User: What chemical problem does the XisI protein pose for a minibinder?

Target: MDKLNQYQTIIQDLLLEHAKTKPAYGDIEVDVSFDAERHHYQIWHTGWLQKRWVHHCPMHFTIRNNKIWLLANSTEYDLAQELVEQGVPKQDIVLGFHPSYMRELSDYAVG

Starting binder: PTFEETMEELGILFELALEDPEMLKYSKQLIAKLLFRLNPEEIEVVAKEFGDEVIEEPDYIVIIIFSPSGKELVIIITKKHVEVFVQPRQ

A model of the two together, with the target as the first chain:
């Protein structure tokens, strides 16, 4: 299994584990969306919190040039560190939601 | 960092999240991490200081902060989780 397949498995398992936690608030559905052809892996929260419509993507990964890009994290979880704990080297992780100049200040890859 | 330093940082991040689309992607996670470290009494202080609308339920609290531009920052806090996003004002 090459690096791309290894990283895809790590991401899918991580997101499936996070998706097991039902939101304690409102009437919210939790859906995973995996596109293995284009390498986009997402969790979506959709539903009603009282009178408020909730529809957003709290977690989003993509794989680009054999590196994992974290594109969205709306939560307190340190998703990049969770990848490290699963054996992904920091130099294969990009904090994609950071602008480029901030990526140069971290131990993670710039791109 | 002290609670007062955290309050100052939260105020900056709330404004960035509401008014700067490029910084929203980054500030959501920081807001969530800062709030996750607070105890319930400190969360009540944040809600009172910053919340334009506050929903309190036994298992969660929602802090909603309105922007002049017609957006709202939605912050949902449970015992085990914080979630932060911006959407059009409902």
């Amino acid at each position: 299994m090459d690096k791309l397949n290894q990283y895809q498995t790590i991401i899918q398992d991580l997101l499936l584990e996070h998706a097991k936690t039902k939101p304690a608030y409102g009437d919210i559905e939790v859906d995973v969306s995996f596109d293995a052809e284009r390498h986009h892996y997402q969790i979506w929260h959709t539903g009603w919190l009282q009178k408020r419509w909730v529809h957003h993507c709290p977690m989003h990964f993509t794989i680009r040039n054999n590196k994992i890009w974290l594109l969205a994290n709306s939560t307190e979880y340190d998703l990049a560190q969770e990848l490290v704990e699963q054996g992904v080297p920091k130099q294969d992780i990009v904090l994609g939601f950071h602008p480029s100049y901030m990526r140069e200040l971290s131990d993670y890859a710039v791109g | 960092p002290t609670f007062e330093e955290t309050m100052e940082e939260l105020g900056i991040l709330f404004e960035l999240a509401l008014e700067d689309p490029e910084m929203l992607k980054y500030s959501k996670q920081l807001i969530a991490k800062l709030l996750f470290r607070l105890n319930p009494e400190e969360i009540e202080v944040v809600a009172k200081e910053f919340g334009d609308e506050v929903i309190e339920e036994p298992d969660y609290i929602v802090i909603i902060i309105f922007s002049p531009s017609g957006k709202e920052l939605v912050i949902i806090i449970t015992k085990k989780h914080v979630e932060v996003f911006v959407q059009p004002r409902q």

Model: The site mixes exposed loop backbone and charged side chains with aromatic and aliphatic patches, so a binder must satisfy polar groups while covering greasy ones. This one presents its second helix and a four-stranded sheet. All structures and binding effects here come from computation, not measurement.

User: Binder Val82, in strand 4, makes a backbone hydrogen bond to target Glu76. Would swapping the starting reference for V82N improve predicted binding?

Model: No, it is a large setback. No reliable pose emerges. Asparagine suits strands less well than valine, so it may unsettle this one.

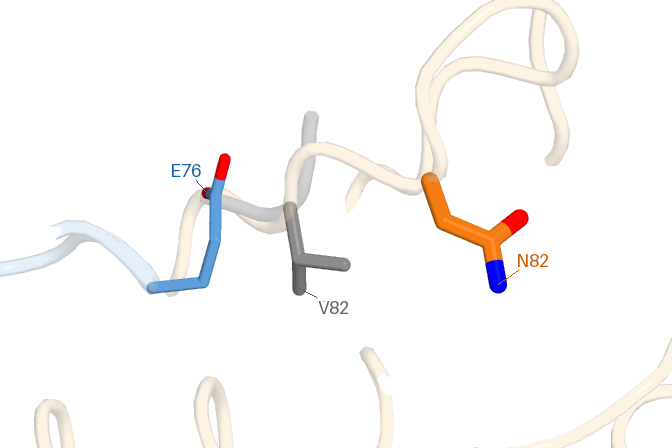
V82N overlaid on the earlier pose near target Glu76, with the old side chain gray, the new one orange and target residues blue. Throughout, dashed lines are the polar contacts of just the one model drawn; some don't hold up in repeat predictions, and the text doesn't count them.

User: Binder Gln29, in helix 2, rests against target Asn73. Does Q29N raise, lower or preserve predicted binding?

Model: It raises it, and becomes the reference. Asn29 keeps that contact, reaches target Phe97 and hydrogen bonds to the target's Thr75 backbone. The shorter amide probably sits at a better distance from the loop.

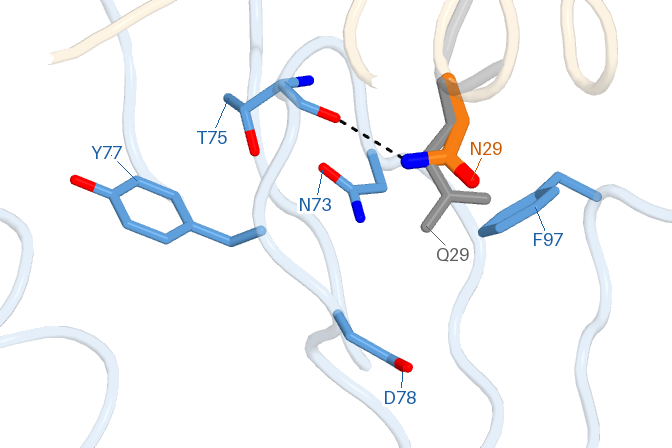
Q29N with target Asn73, Thr75, Tyr77, Asp78 and Phe97.

User: Binder Asp52, in strand 1, has no persistent target contact. With D52N, is the modelled complex more or less stable?

Model: About equally stable. Asn52 also stays clear of the target, so this charge seems unimportant.

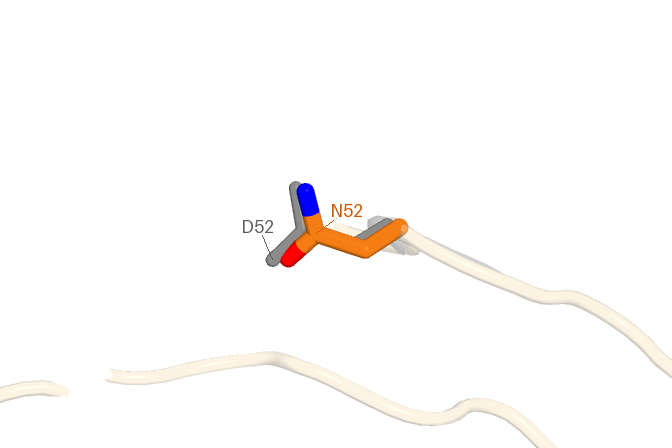
D52N, with no target residue close enough to draw.

User: Binder Arg89, in a loop, also lacks a steady partner. Does R89Q improve or worsen predicted binding?

Model: Neither; it looks neutral. Gln89 finds no partner either, and binder Ile55 leaves target Gln50 at no evident cost.

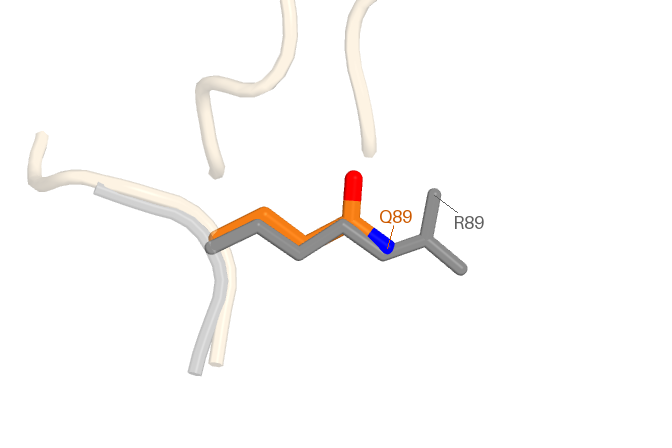
R89Q, with no target residue in drawing range.

User: Binder His81, in strand 4, lies against target Thr75 and Tyr77 and hydrogen bonds to Glu76. How does H81Q alter modelled recognition?

Model: Recognition worsens. Gln81 only grazes those residues, and binder Glu83 loses target His56 while gaining packing against Tyr25. A flexible amide apparently cannot replace a ring that both packs and hydrogen bonds.

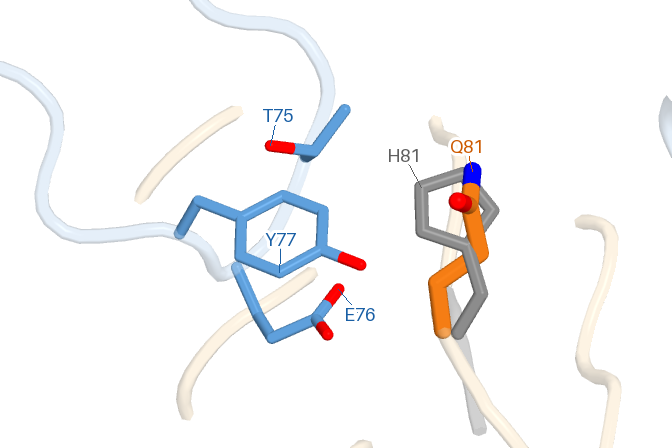
H81Q with target Thr75, Glu76 and Tyr77.

User: Binder Phe36, in helix 2, leans on target Glu76. Is F36M a predicted downgrade?

Model: Yes, a downgrade. Met36 still touches Glu76, so the contacts don't explain it. A rigid ring may cover that side chain better.

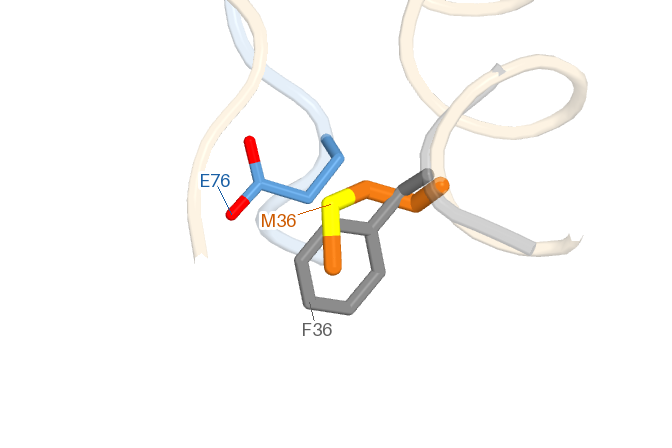
F36M with target Glu76.

User: Binder Val84, in strand 4, hydrogen bonds through its backbone to target Ser74. Would V84I improve on the reference?

Model: No, it is a predicted setback. The bond between backbones survives, but other hydrogen bonding to Ser74 goes. Extra bulk may disturb the close approach.

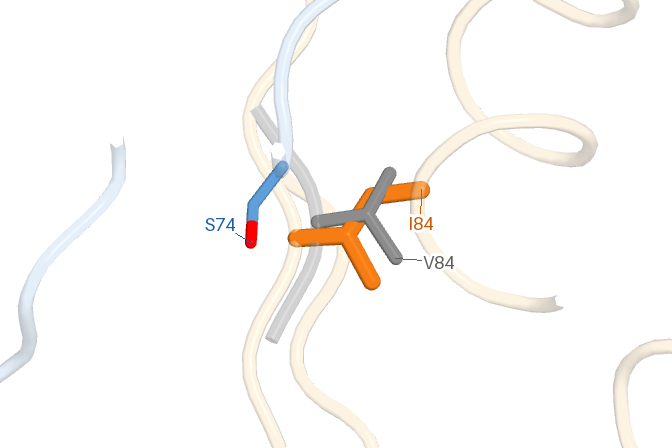
V84I with target Ser74.

User: Binder Lys80, in a loop, just brushes target Glu76 and Tyr77. What does K80E do to predicted binding?

Model: It preserves it. Glu80 is equally peripheral, probably leaving either charge in water.

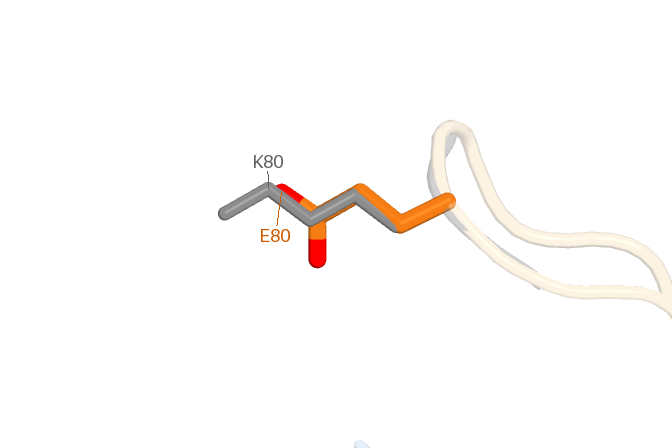
K80E, with no target residue near enough to show.

User: Back to binder His81, bonded to target Glu76 and packed against Thr75 and Tyr77. Does H81K make the modelled complex more or less stable?

Model: Much less stable. Lys81 keeps only Tyr77, although binder Asn29 gains a backbone bond to target Asn73. No salt bridge forms with Glu76. As with glutamine, the ring's shape seems to be what is missing.

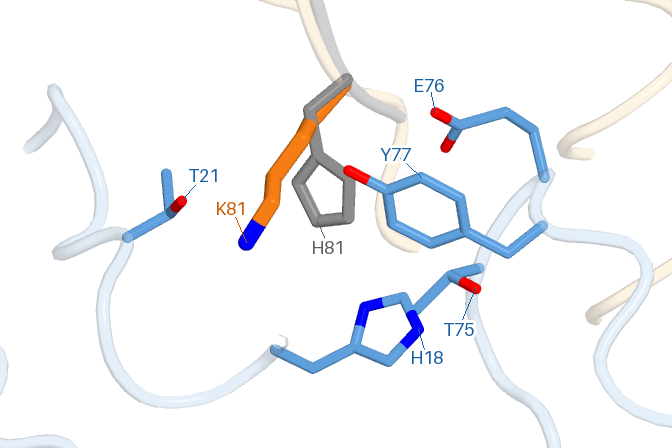
H81K with target His18, Thr21, Thr75, Glu76 and Tyr77.

User: Binder Ile64, in strand 2, sits against target Arg52. Does I64V help or hurt predicted binding?

Model: Neither. Val64 keeps the contact and binder Val74 joins it, so a smaller nonpolar group seems sufficient.

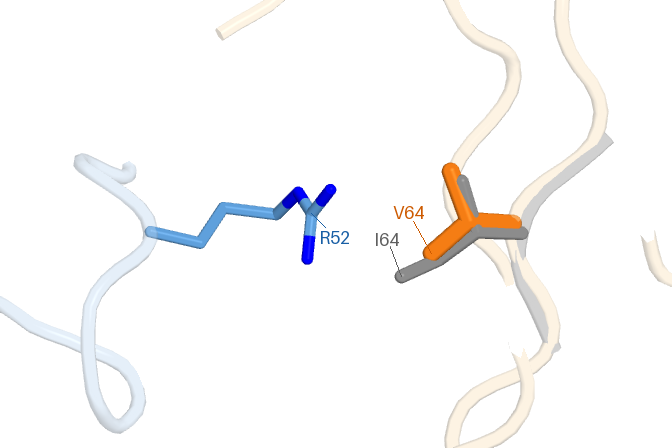
I64V with target Arg52.

User: How does I64E, replacing that same isoleucine against target Arg52, alter modelled recognition?

Model: Recognition worsens greatly. Glu64 forms a salt bridge with Arg52 and new contacts appear elsewhere, but binder Val84 loses a hydrogen bond to target Ser74. Since valine is tolerated, the likely cost is burying charge near the binder's acidic Glu53 and Glu72, which already engage that arginine.

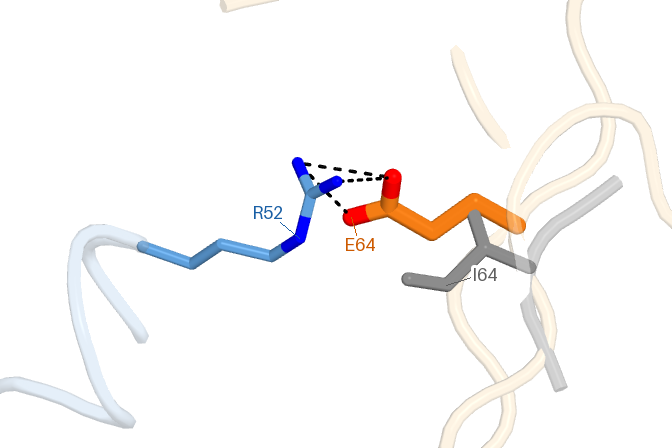
I64E with target Arg52.

User: Binder Tyr26, in helix 2, covers target His98 and Met102. Should Y26A count as a predicted downgrade?

Model: No, essentially a lateral move. Ala26 hardly reaches that patch, and binder His81 loses target Tyr77. However, binder Asn29 gains bonds to the target's Asn73 and Tyr77 backbones, and binder Lys33 meets target Asp78, which may compensate.

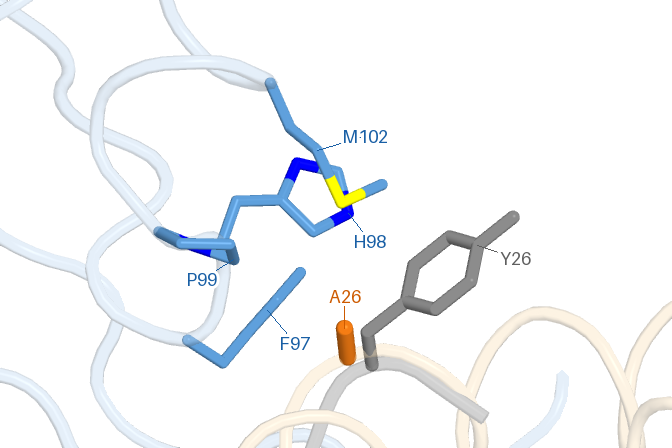
Y26A with target Phe97, His98, Pro99 and Met102.

User: Binder Lys33, in helix 2, lies along target Glu76. Would K33H improve predicted binding?

Model: No, a setback. His33 scarcely reaches Glu76. Lysine's length and positive charge probably suit this acidic spot better.

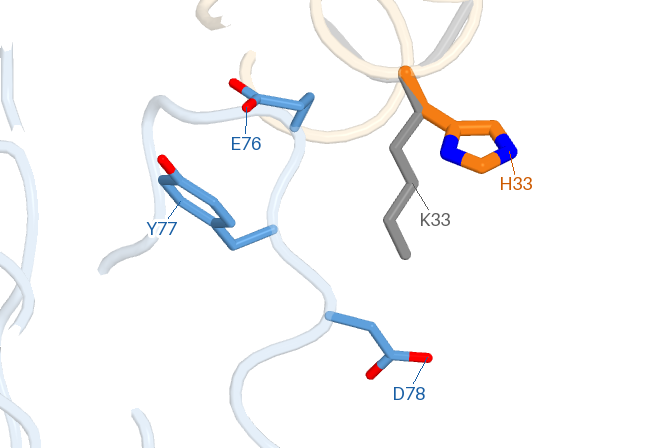
K33H with target Glu76, Tyr77 and Asp78.

User: Returning to binder Val84 and its backbone bonding to target Ser74, does V84H raise or lower predicted binding?

Model: It lowers it sharply. His84 keeps the bonding and packs against Ser74, but binder Lys28 loses that serine entirely. New bonds from binder Tyr26 and Asn29 do not make up the loss. Both larger replacements suggest that space is tight.

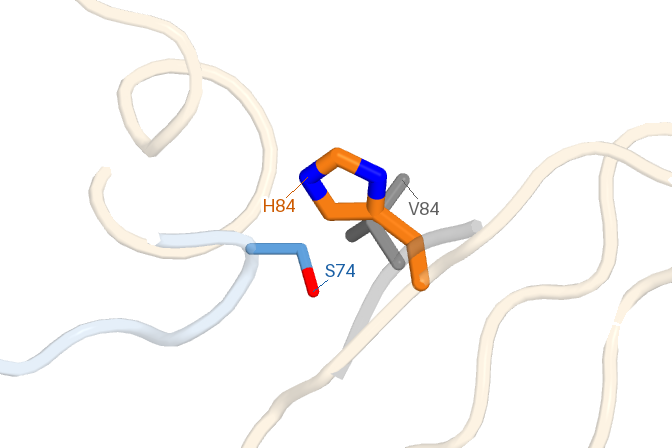
V84H with target Ser74.

User: Binder Ile76, in strand 3, contacts target Tyr25 and Leu49. With I76T, is the modelled complex more or less stable?

Model: About equally stable. Thr76 keeps only Tyr25. Binder Tyr60 shifts from target Leu49 to Ala24, binder Ile55 picks up Leu49, and binder Glu57 loses its bond to target Gln50. This patch seems able to repack.

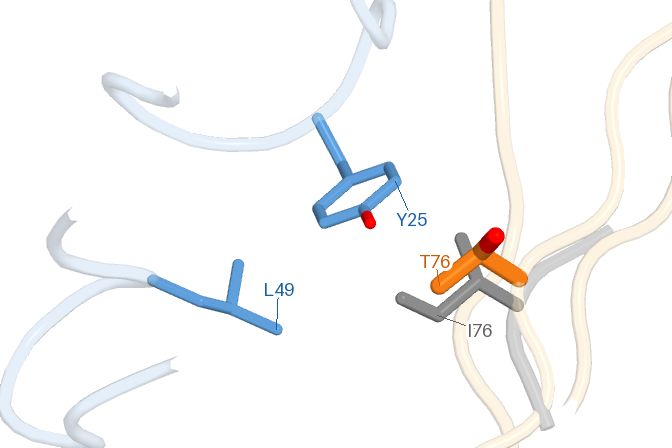
I76T with target Tyr25 and Leu49.

User: Binder Phe85, in strand 4, rests on target Val54 and His56. Does F85L improve or worsen predicted binding?

Model: It improves it, and is carried forward with Q29N as the reference. Leu85 touches only His56. Binder Tyr26 gains a backbone bond to target Phe97, binder Asn29 trades packing on target Asn73 for a bond to its backbone, and binder Val74 meets target Arg52. Binder Lys28 loses its bond to target Ser74. The smaller side chain may let the whole binder seat better.

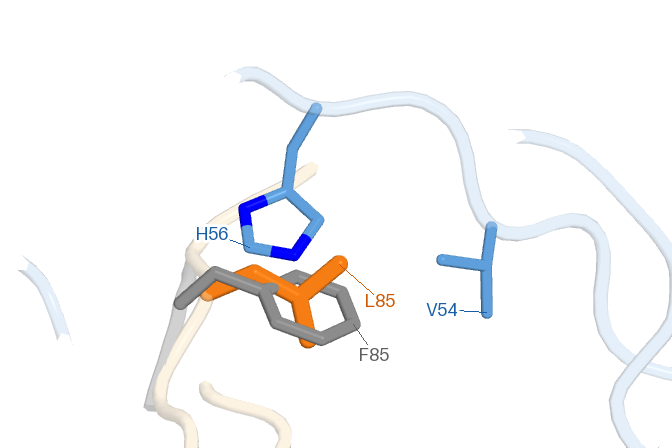
F85L with target Val54 and His56.

User: Binder Lys28, in helix 2, still packs against target Ser74. How does K28Y alter modelled recognition?

Model: Recognition worsens. Tyr28 keeps that contact, but binder Tyr26 and Asn29 lose target Phe97, and Asn29 reverts from bonding with target Asn73 to merely touching it. The bulky ring may nudge the helix out of place.

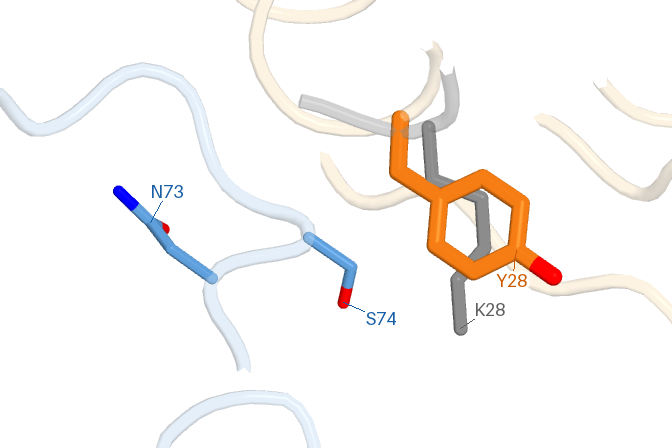
K28Y with target Asn73 and Ser74.

User: Binder Glu53, in strand 1, forms a salt bridge with target Arg52. Is E53A a predicted downgrade?

Model: No, a lateral move. Ala53 has no lasting contact, and binder Val74 also leaves Arg52. Binder Glu72 still pairs with the arginine, perhaps making Glu53 redundant.

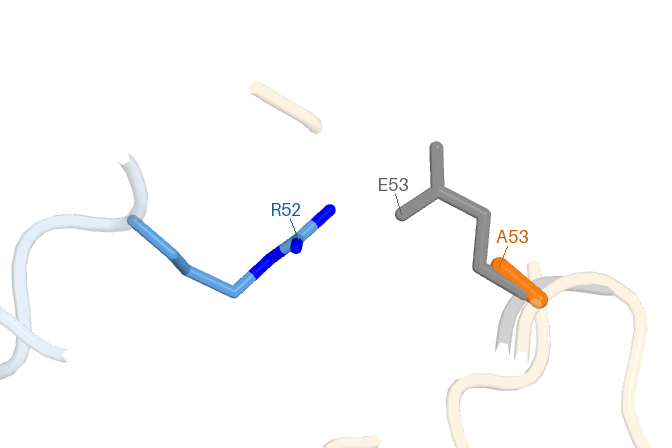
E53A with target Arg52.

User: Which design is best overall?

Model: The one carrying Q29N and F85L. It is predicted to bind far better than the start, with a confidently modelled interface.

Final binder: PTFEETMEELGILFELALEDPEMLKYSKNLIAKLLFRLNPEEIEVVAKEFGDEVIEEPDYIVIIIFSPSGKELVIIITKKHVEVLVQPRQ

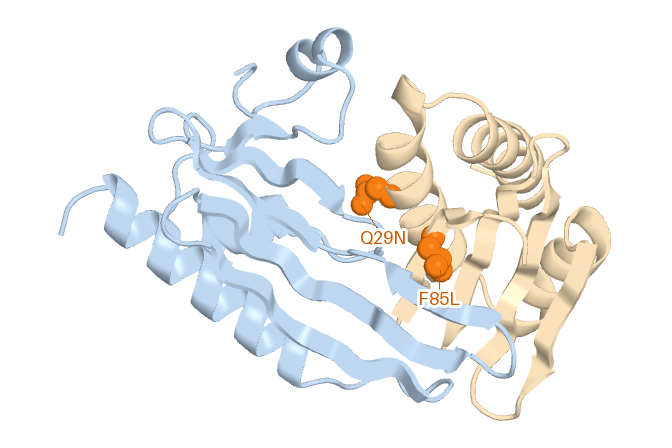
The final complex, with the target pale blue, the binder pale orange and the mutated side chains as orange spheres.

User: What does this target want from a binder?

Model: The predictions favor a close fit around the target's stretch from Asn73 to Tyr77. On binder strand 4, that means histidine at 81 to pack and hydrogen bond, and valines at 82 and 84, whose backbones bond to the target. Leucine is preferred to phenylalanine at 85. Binder Glu83 bonds to target Tyr25, His45 and His56, though no mutation tests it.

On binder helix 2, they favor a short amide at 29 to reach the target's backbone, long, flexible lysines at 28 and 33, and an aromatic ring at 36. On the sheet, position 64 does best with a nonpolar side chain against target Arg52. Binder positions 26, 52, 53, 76, 80 and 89 tolerate the single changes tried.

The changes to avoid are extra bulk at 28 or 84, asparagine at 82, a flexible chain replacing the ring at 36 or 81, histidine at 33, and an acid at 64, even one that gains a salt bridge.